Reshaping a nanobody against a plastocyanin-like domain

The target was a plastocyanin-like domain-containing protein from Streptosporangiaceae.

Target sequence: MTPPPARIDVTRGQIVRIMVRSDATDVAHVHGYDKAAYLEPNKPGTIAFLADQSGLFAVETHISDLQLLQLAVH

Starting nanobody, numbered sequentially along the chain: EVQLVESGGGLVQAGGSLRLSCAASGSISGSSLMRWYRQAPGKQRELVASIISNGMAAYVDSVKGRFTISRDNAENTLYLQMNSLKPEDTAVYYCWDRRENPNGPKYWGQGTQVTVSS

Every structure and every effect on binding described here was predicted by computer, and none was measured.

1. The first mutant carried Y59R in the binder's CDR2, where tyrosine grazed target T25 and I63. Predicted binding was essentially unchanged, and the starting nanobody remained the working design. Arginine only brushed target I63, so it probably found no partner for its charge.

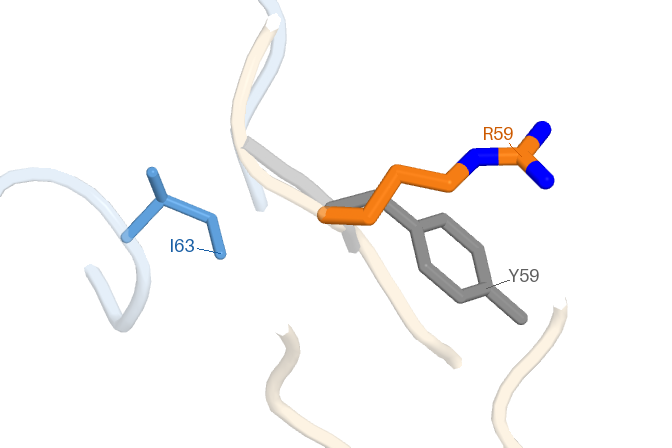
Close-up of Y59R near target I63, with the old side chain in gray, the new one in orange and the target in blue. These views use one predicted model apiece and draw its polar contacts as dashes; the text counts only contacts that most of the models share.

2. The swap M56W replaced a CDR2 methionine that lay against target A36, A37 and Y38. It was predicted to be harmful and was dropped. The complex could no longer be modelled reliably, perhaps because a large, rigid indole did not fit against this target strand.

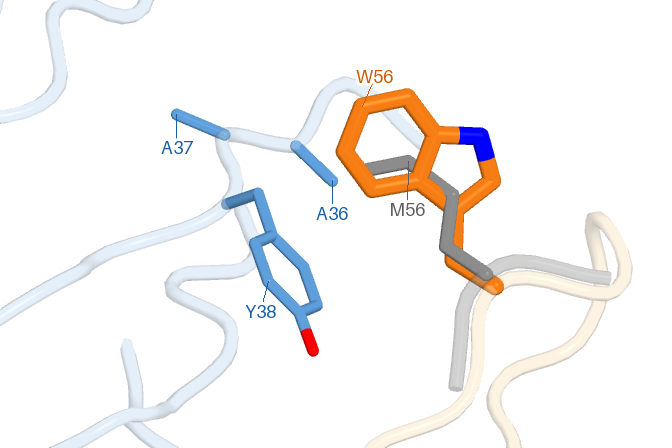
M56W beside target A36, A37 and Y38.

3. This mutant combined S53H in CDR2 with N101D in CDR3. The serine had hydrogen-bonded to target D34, and the asparagine had skimmed target H31. Predicted binding improved, and the mutant became the working design. Histidine kept the bond and also packed against target D34, while the new aspartate made no lasting contact. Binder S32 gained a hydrogen bond to target H31, the backbone of binder N54 gained one to target D34, and binder E100 replaced P102 against target H31. A closer fit here may explain the gain, but neither swap was tested alone.

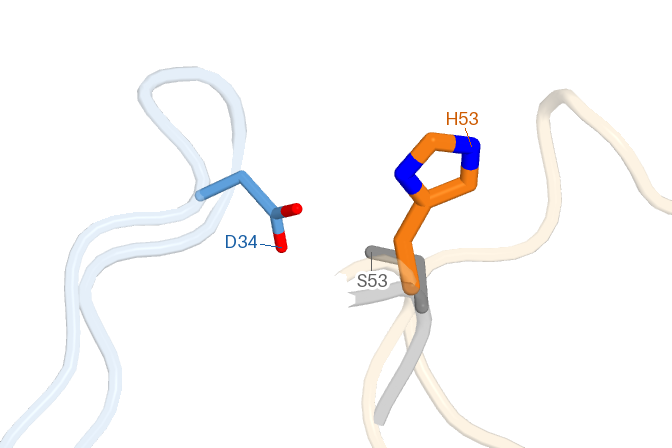
S53H beside target D34.

4. R35K in CDR1 came with Y59D. The arginine had formed a salt bridge with target D65 and a hydrogen bond to the backbone of target H62, while the tyrosine grazed target I63. The pair was predicted to be harmless but brought no gain and was not kept. Lysine retained only the salt bridge, and aspartate still brushed target I63. Binder S50 lost its contacts with target H62, and binder A58 left target V27. Preserving the charge pair may have been enough.

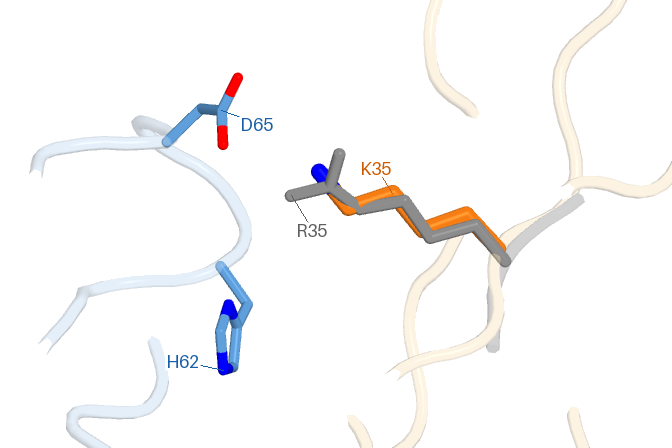
R35K with target H62 and D65.

5. A57W and E100Y were tried together. The backbone of binder A57 had hydrogen-bonded to target Y38, and E100 in CDR3 had rested on target H31 and G32. Predicted binding was reduced, so both were discarded. Tryptophan packed against target Y38 without that bond, and tyrosine reached target H29, H31 and D34, bonding to the latter two. However, binder H53 lost its hold on target D34, and binder S32 its bond to target H31. The new contacts apparently displaced more useful ones.

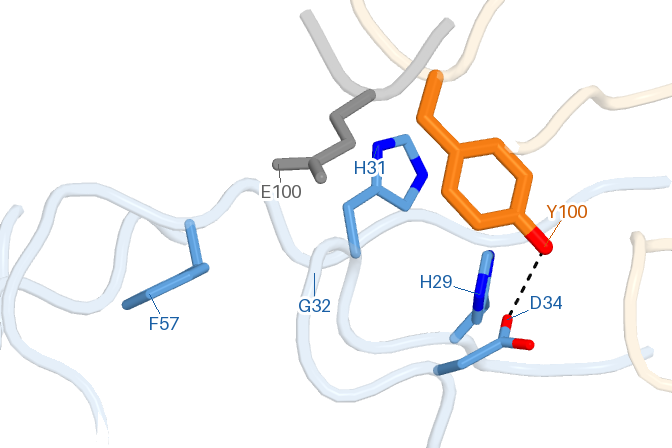
E100Y among target H29, H31, G32, D34 and F57.

6. L33T changed a CDR1 leucine that leaned on target H62. The swap was predicted to be harmful, and leucine stayed. Threonine still touched that histidine, and binder E100 gained a bond to the backbone of target G32, but binder S32 and S50 lost their hydrogen bonds to the target. A polar hydroxyl may have unsettled a site better suited to hydrocarbon.

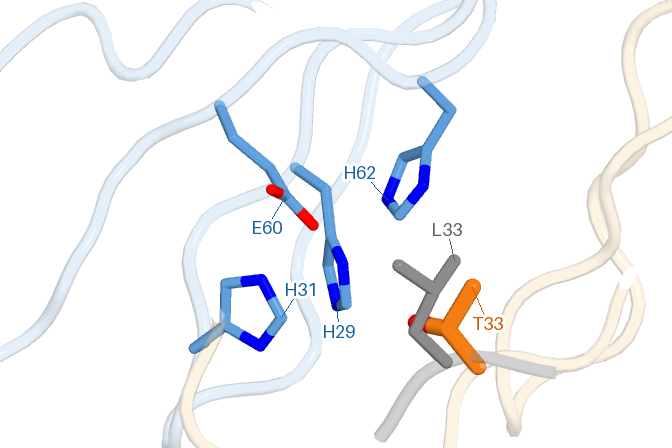
L33T with target H29, H31, E60 and H62.

7. Y59T replaced the CDR2 tyrosine that lightly touched target I63. It was predicted to be helpful and joined the working design. Threonine made the same marginal contact, while binder A58 and K64 stopped packing against target V27 and T25, respectively. These contacts did not explain the improvement.

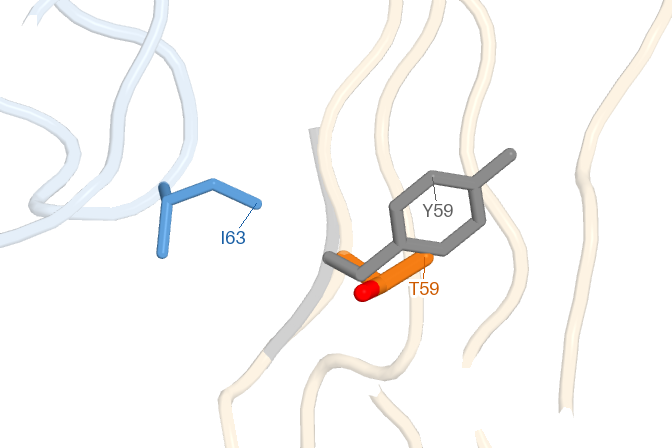
Y59T near target I63.

8. I52Q altered a CDR2 isoleucine that sat against target H29 and H62. Predicted binding was greatly reduced, and the swap was rejected. No dependable binding arrangement emerged. A polar amide was probably a poor substitute for a hydrophobic side chain against the two histidine rings.

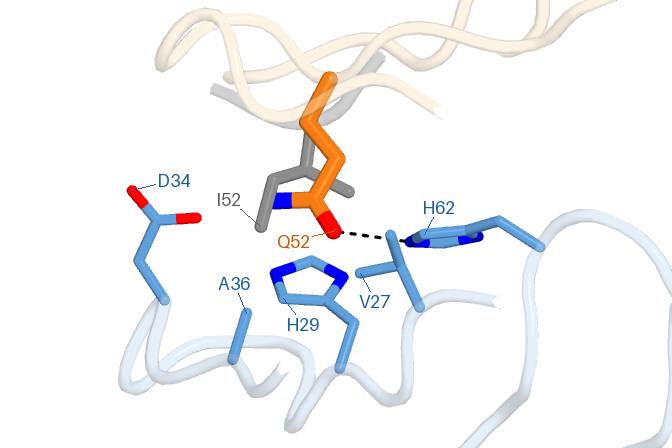
I52Q among target V27, H29, D34, A36 and H62.

9. R35H was paired with N54R. Binder R35 had engaged target D65 and the H62 backbone, while N54 in CDR2 had held target D34 through packing and hydrogen bonds. The pair was predicted to be very harmful and was abandoned. The nanobody could not be placed with confidence. Histidine, being shorter and mostly neutral, probably could not keep the salt bridge, though the long new arginine could also have been responsible.

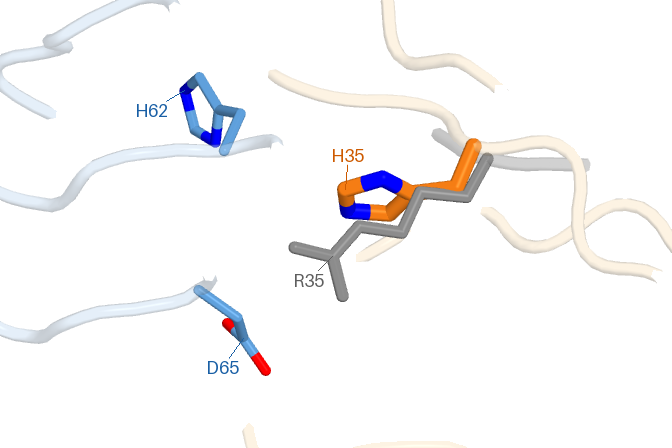
R35H with target H62 and D65.

10. This mutant carried L33I, I52L and E100D. Binder L33 and I52 had shared target H62, the isoleucine also met target H29, and the glutamate lay on target H31. Predicted binding was reduced, and none was retained. All three replacements kept their partners. Leucine added target V27, aspartate bonded to target H31, and binder K64 formed a salt bridge with target E40. Yet binder S32, R35 and H53 lost hydrogen bonds, suggesting that even conservative swaps could shift their neighbours.

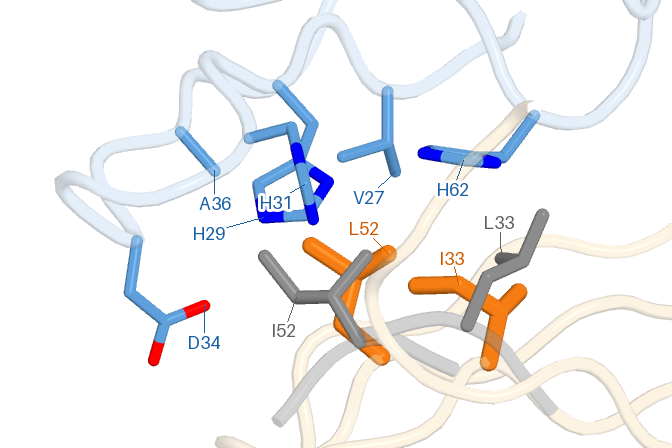
I52L and L33I among target V27, H29, H31, D34, A36 and H62.

11. M56V shortened the binder methionine that spanned target A36, A37 and Y38. Predicted binding was sharply reduced, so the working design kept methionine. Valine touched target V27 and A36, while the backbones of binder N54 and A57 lost their bonds to target D34 and Y38. Binder H53 also stopped packing against target D34. With the surrounding side chains as they were, valine may have pulled CDR2 out of position.

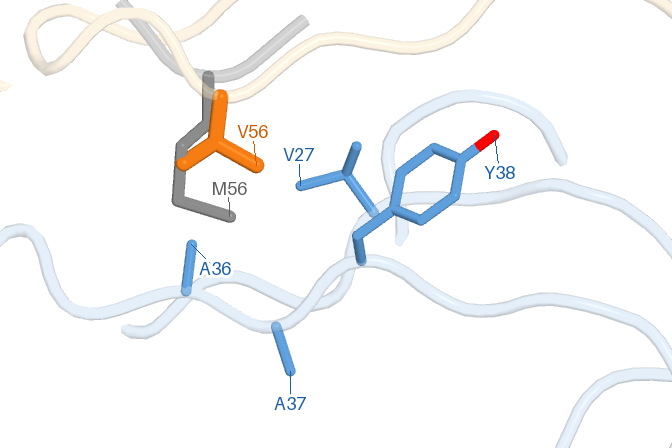
M56V beside target V27, A36, A37 and Y38.

12. L33I was combined with S50E in CDR2. Both old residues had touched target H62, and the serine also hydrogen-bonded to its backbone. The combination was predicted to be very harmful and was set aside. It yielded no reliable complex. Crowding a long, charged glutamate into the serine's space was a plausible cause, although that swap was not isolated.

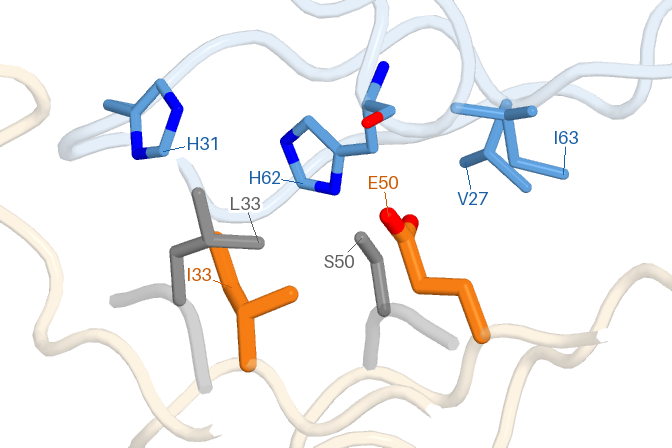
S50E and L33I with target V27, H31, H62 and I63.

13. L33V, I52V and M56V were made together. The leucine had contacted target H62, the isoleucine target H29 and H62, and the methionine target A36 through Y38. Predicted binding improved, and all three entered the working design. Binder V33 and V52 kept their histidine partners, V56 met target V27, A36 and Y38, and binder A58 also reached target Y38. The hydrogen bonds from binder R35 to target H62 and binder A57 to target Y38 disappeared. Since M56V alone had been predicted to be very harmful, its effect depended on its neighbours. Trimming them too may have let the whole surface settle evenly.

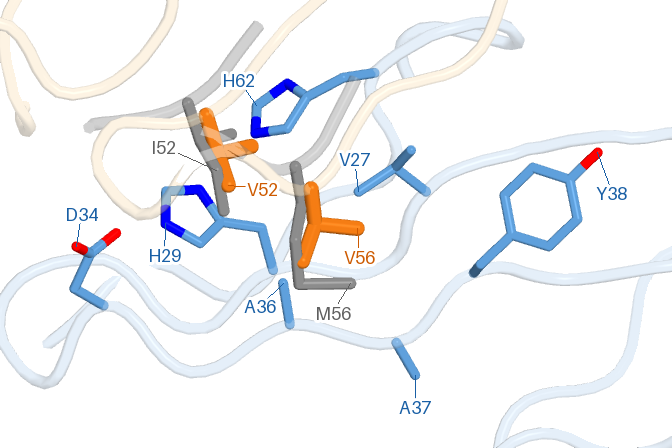
I52V and M56V among target V27, H29, D34, A36, A37, Y38 and H62.

14. N54L replaced the binder asparagine that packed against target D34 and bonded to it through both backbone and side chain. The swap was predicted to be harmful and was left out. Leucine preserved the packing and the bond from its own backbone, but had no amide to bond with the target's backbone, which probably accounted for the loss.

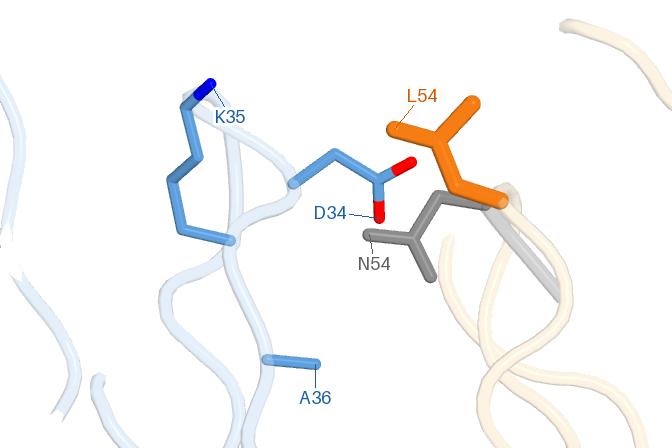
N54L beside target D34, K35 and A36.

15. A58F enlarged a CDR2 alanine that rested against target D26, Y38 and I63. Predicted binding was greatly reduced, and alanine stayed. No convincing docked structure resulted, most likely because a space suited to a methyl group could not hold a phenyl ring.

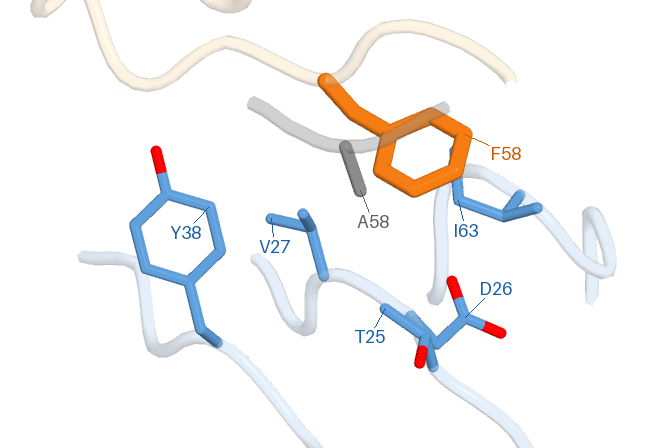
Binder A58F among target T25, D26, V27, Y38 and I63.

16. A57V accompanied P102L. Binder A57 had only skimmed target V27 and Y38, while the CDR3 proline lay on target A58 and Q67. Together they were predicted to be very harmful, and neither was adopted. Valine remained peripheral, and leucine contacted target L56, A58 and Q70. Binder V56 and A58 both left target Y38, and binder K64 lost a bond to target T25, suggesting that the nanobody had shifted at the expense of CDR2.

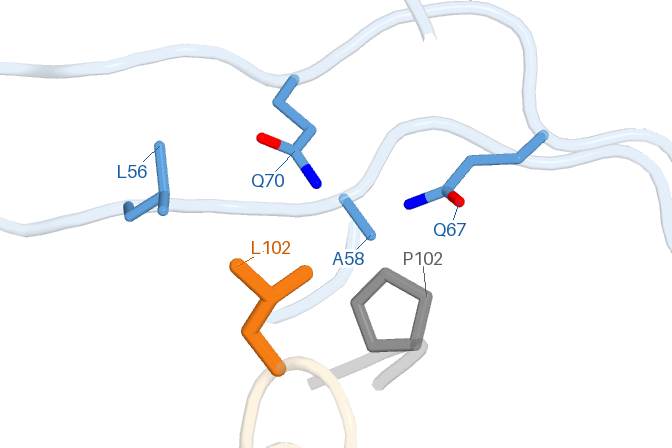
P102L with target L56, A58, Q67 and Q70, with the old binder overlaid on the new pose.

17. This mutant brought together V33A, S50E and A57Y. Binder V33 and S50 had packed against target H62, with the serine bonded to its backbone, and A57 had grazed target V27 and Y38. Predicted binding was severely reduced, leaving the working design in place. As in mutant 12, no trustworthy complex emerged. That cast suspicion on the shared glutamate without clearing the other swaps.

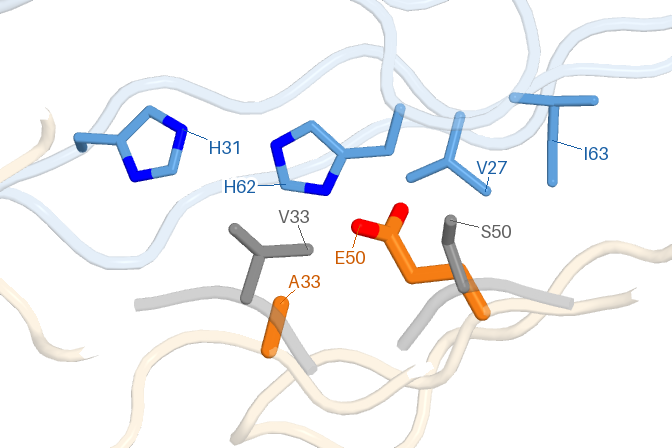
S50E and V33A with target V27, H31, H62 and I63.

18. E100M exchanged the CDR3 glutamate that leaned on target H31. It was predicted to be harmful and was not carried forward. A hydrogen bond from the methionine's backbone to that histidine replaced the packing, and binder P102 lost target Q67. The loop may have sat less snugly as a result.

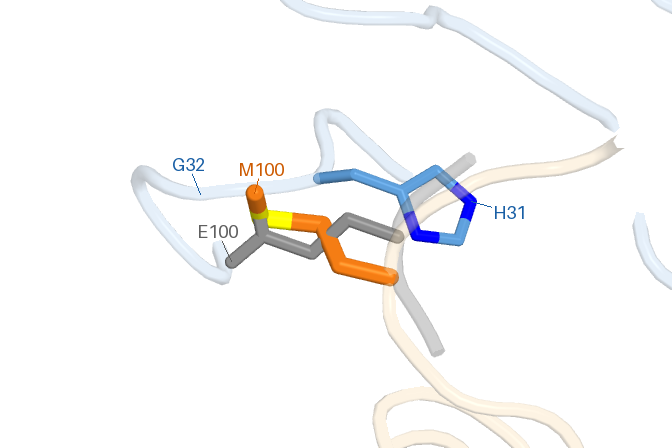
E100M beside target H31 and G32.

19. S32A and R35Y both changed CDR1, where the serine had hydrogen-bonded to target H31 and the arginine had paired with target D65. Predicted binding was greatly reduced, and both were discarded. Alanine only brushed target H29 and H31, while tyrosine packed against and bonded to target H62. Binder S50 and R98 lost hydrogen bonds, and binder V52 left target H62. Removing a hydroxyl and a salt bridge together probably undid this network, though their shares could not be separated.

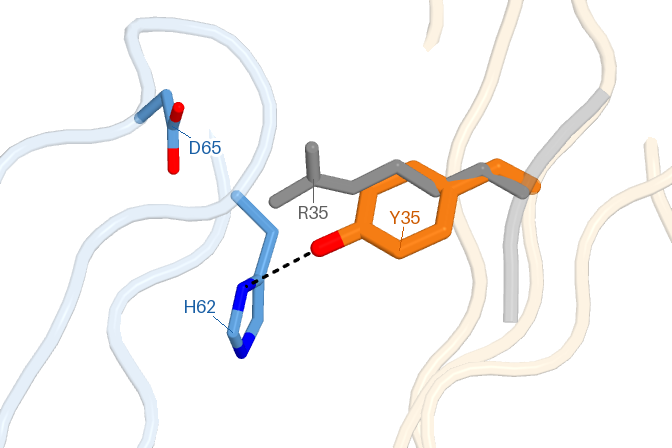
R35Y with target H62 and D65.

The best design was mutant 13, carrying L33V, I52V, S53H, M56V, Y59T and N101D. Its predicted binding was greatly improved over the start, and its interface was modelled with confidence.

Final sequence: EVQLVESGGGLVQAGGSLRLSCAASGSISGSSVMRWYRQAPGKQRELVASIVHNGVAATVDSVKGRFTISRDNAENTLYLQMNSLKPEDTAVYYCWDRREDPNGPKYWGQGTQVTVSS

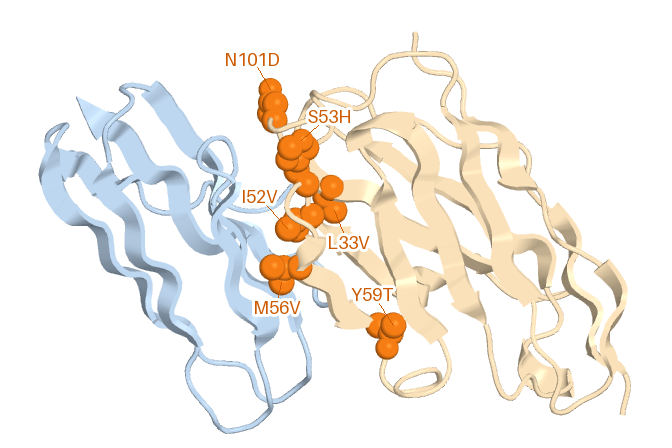
The whole final complex, with the target in pale blue, the binder in pale orange and side chains that differ from the start as orange spheres.

The predictions favor a binder with compact hydrophobic side chains at positions 33 and 52 against target H62, with 52 also covering H29, and at 56 against target V27, A36 and Y38. Valines suited these positions as a set, and binder position 58 did better as alanine than as phenylalanine. Around this core, the predictions favor matched polar groups: binder S32 for target H31, binder S50 for the target H62 backbone, and binder H53 and N54 for target D34. Positive side chains at binder 35 and 98 pair with target D65 and E60, while binder E100 and P102 supply CDR3 packing. Threonine is favored at binder 59 for no evident reason.

The predictions argue against bulky aromatics at binder 56 or 58, polar side chains at 33 or 52, shortening 56 on its own, and probably glutamate at 50 or loss of the charge at 35. They also disfavor new contacts that come at the cost of the existing hydrogen bonds to target H31 and D34.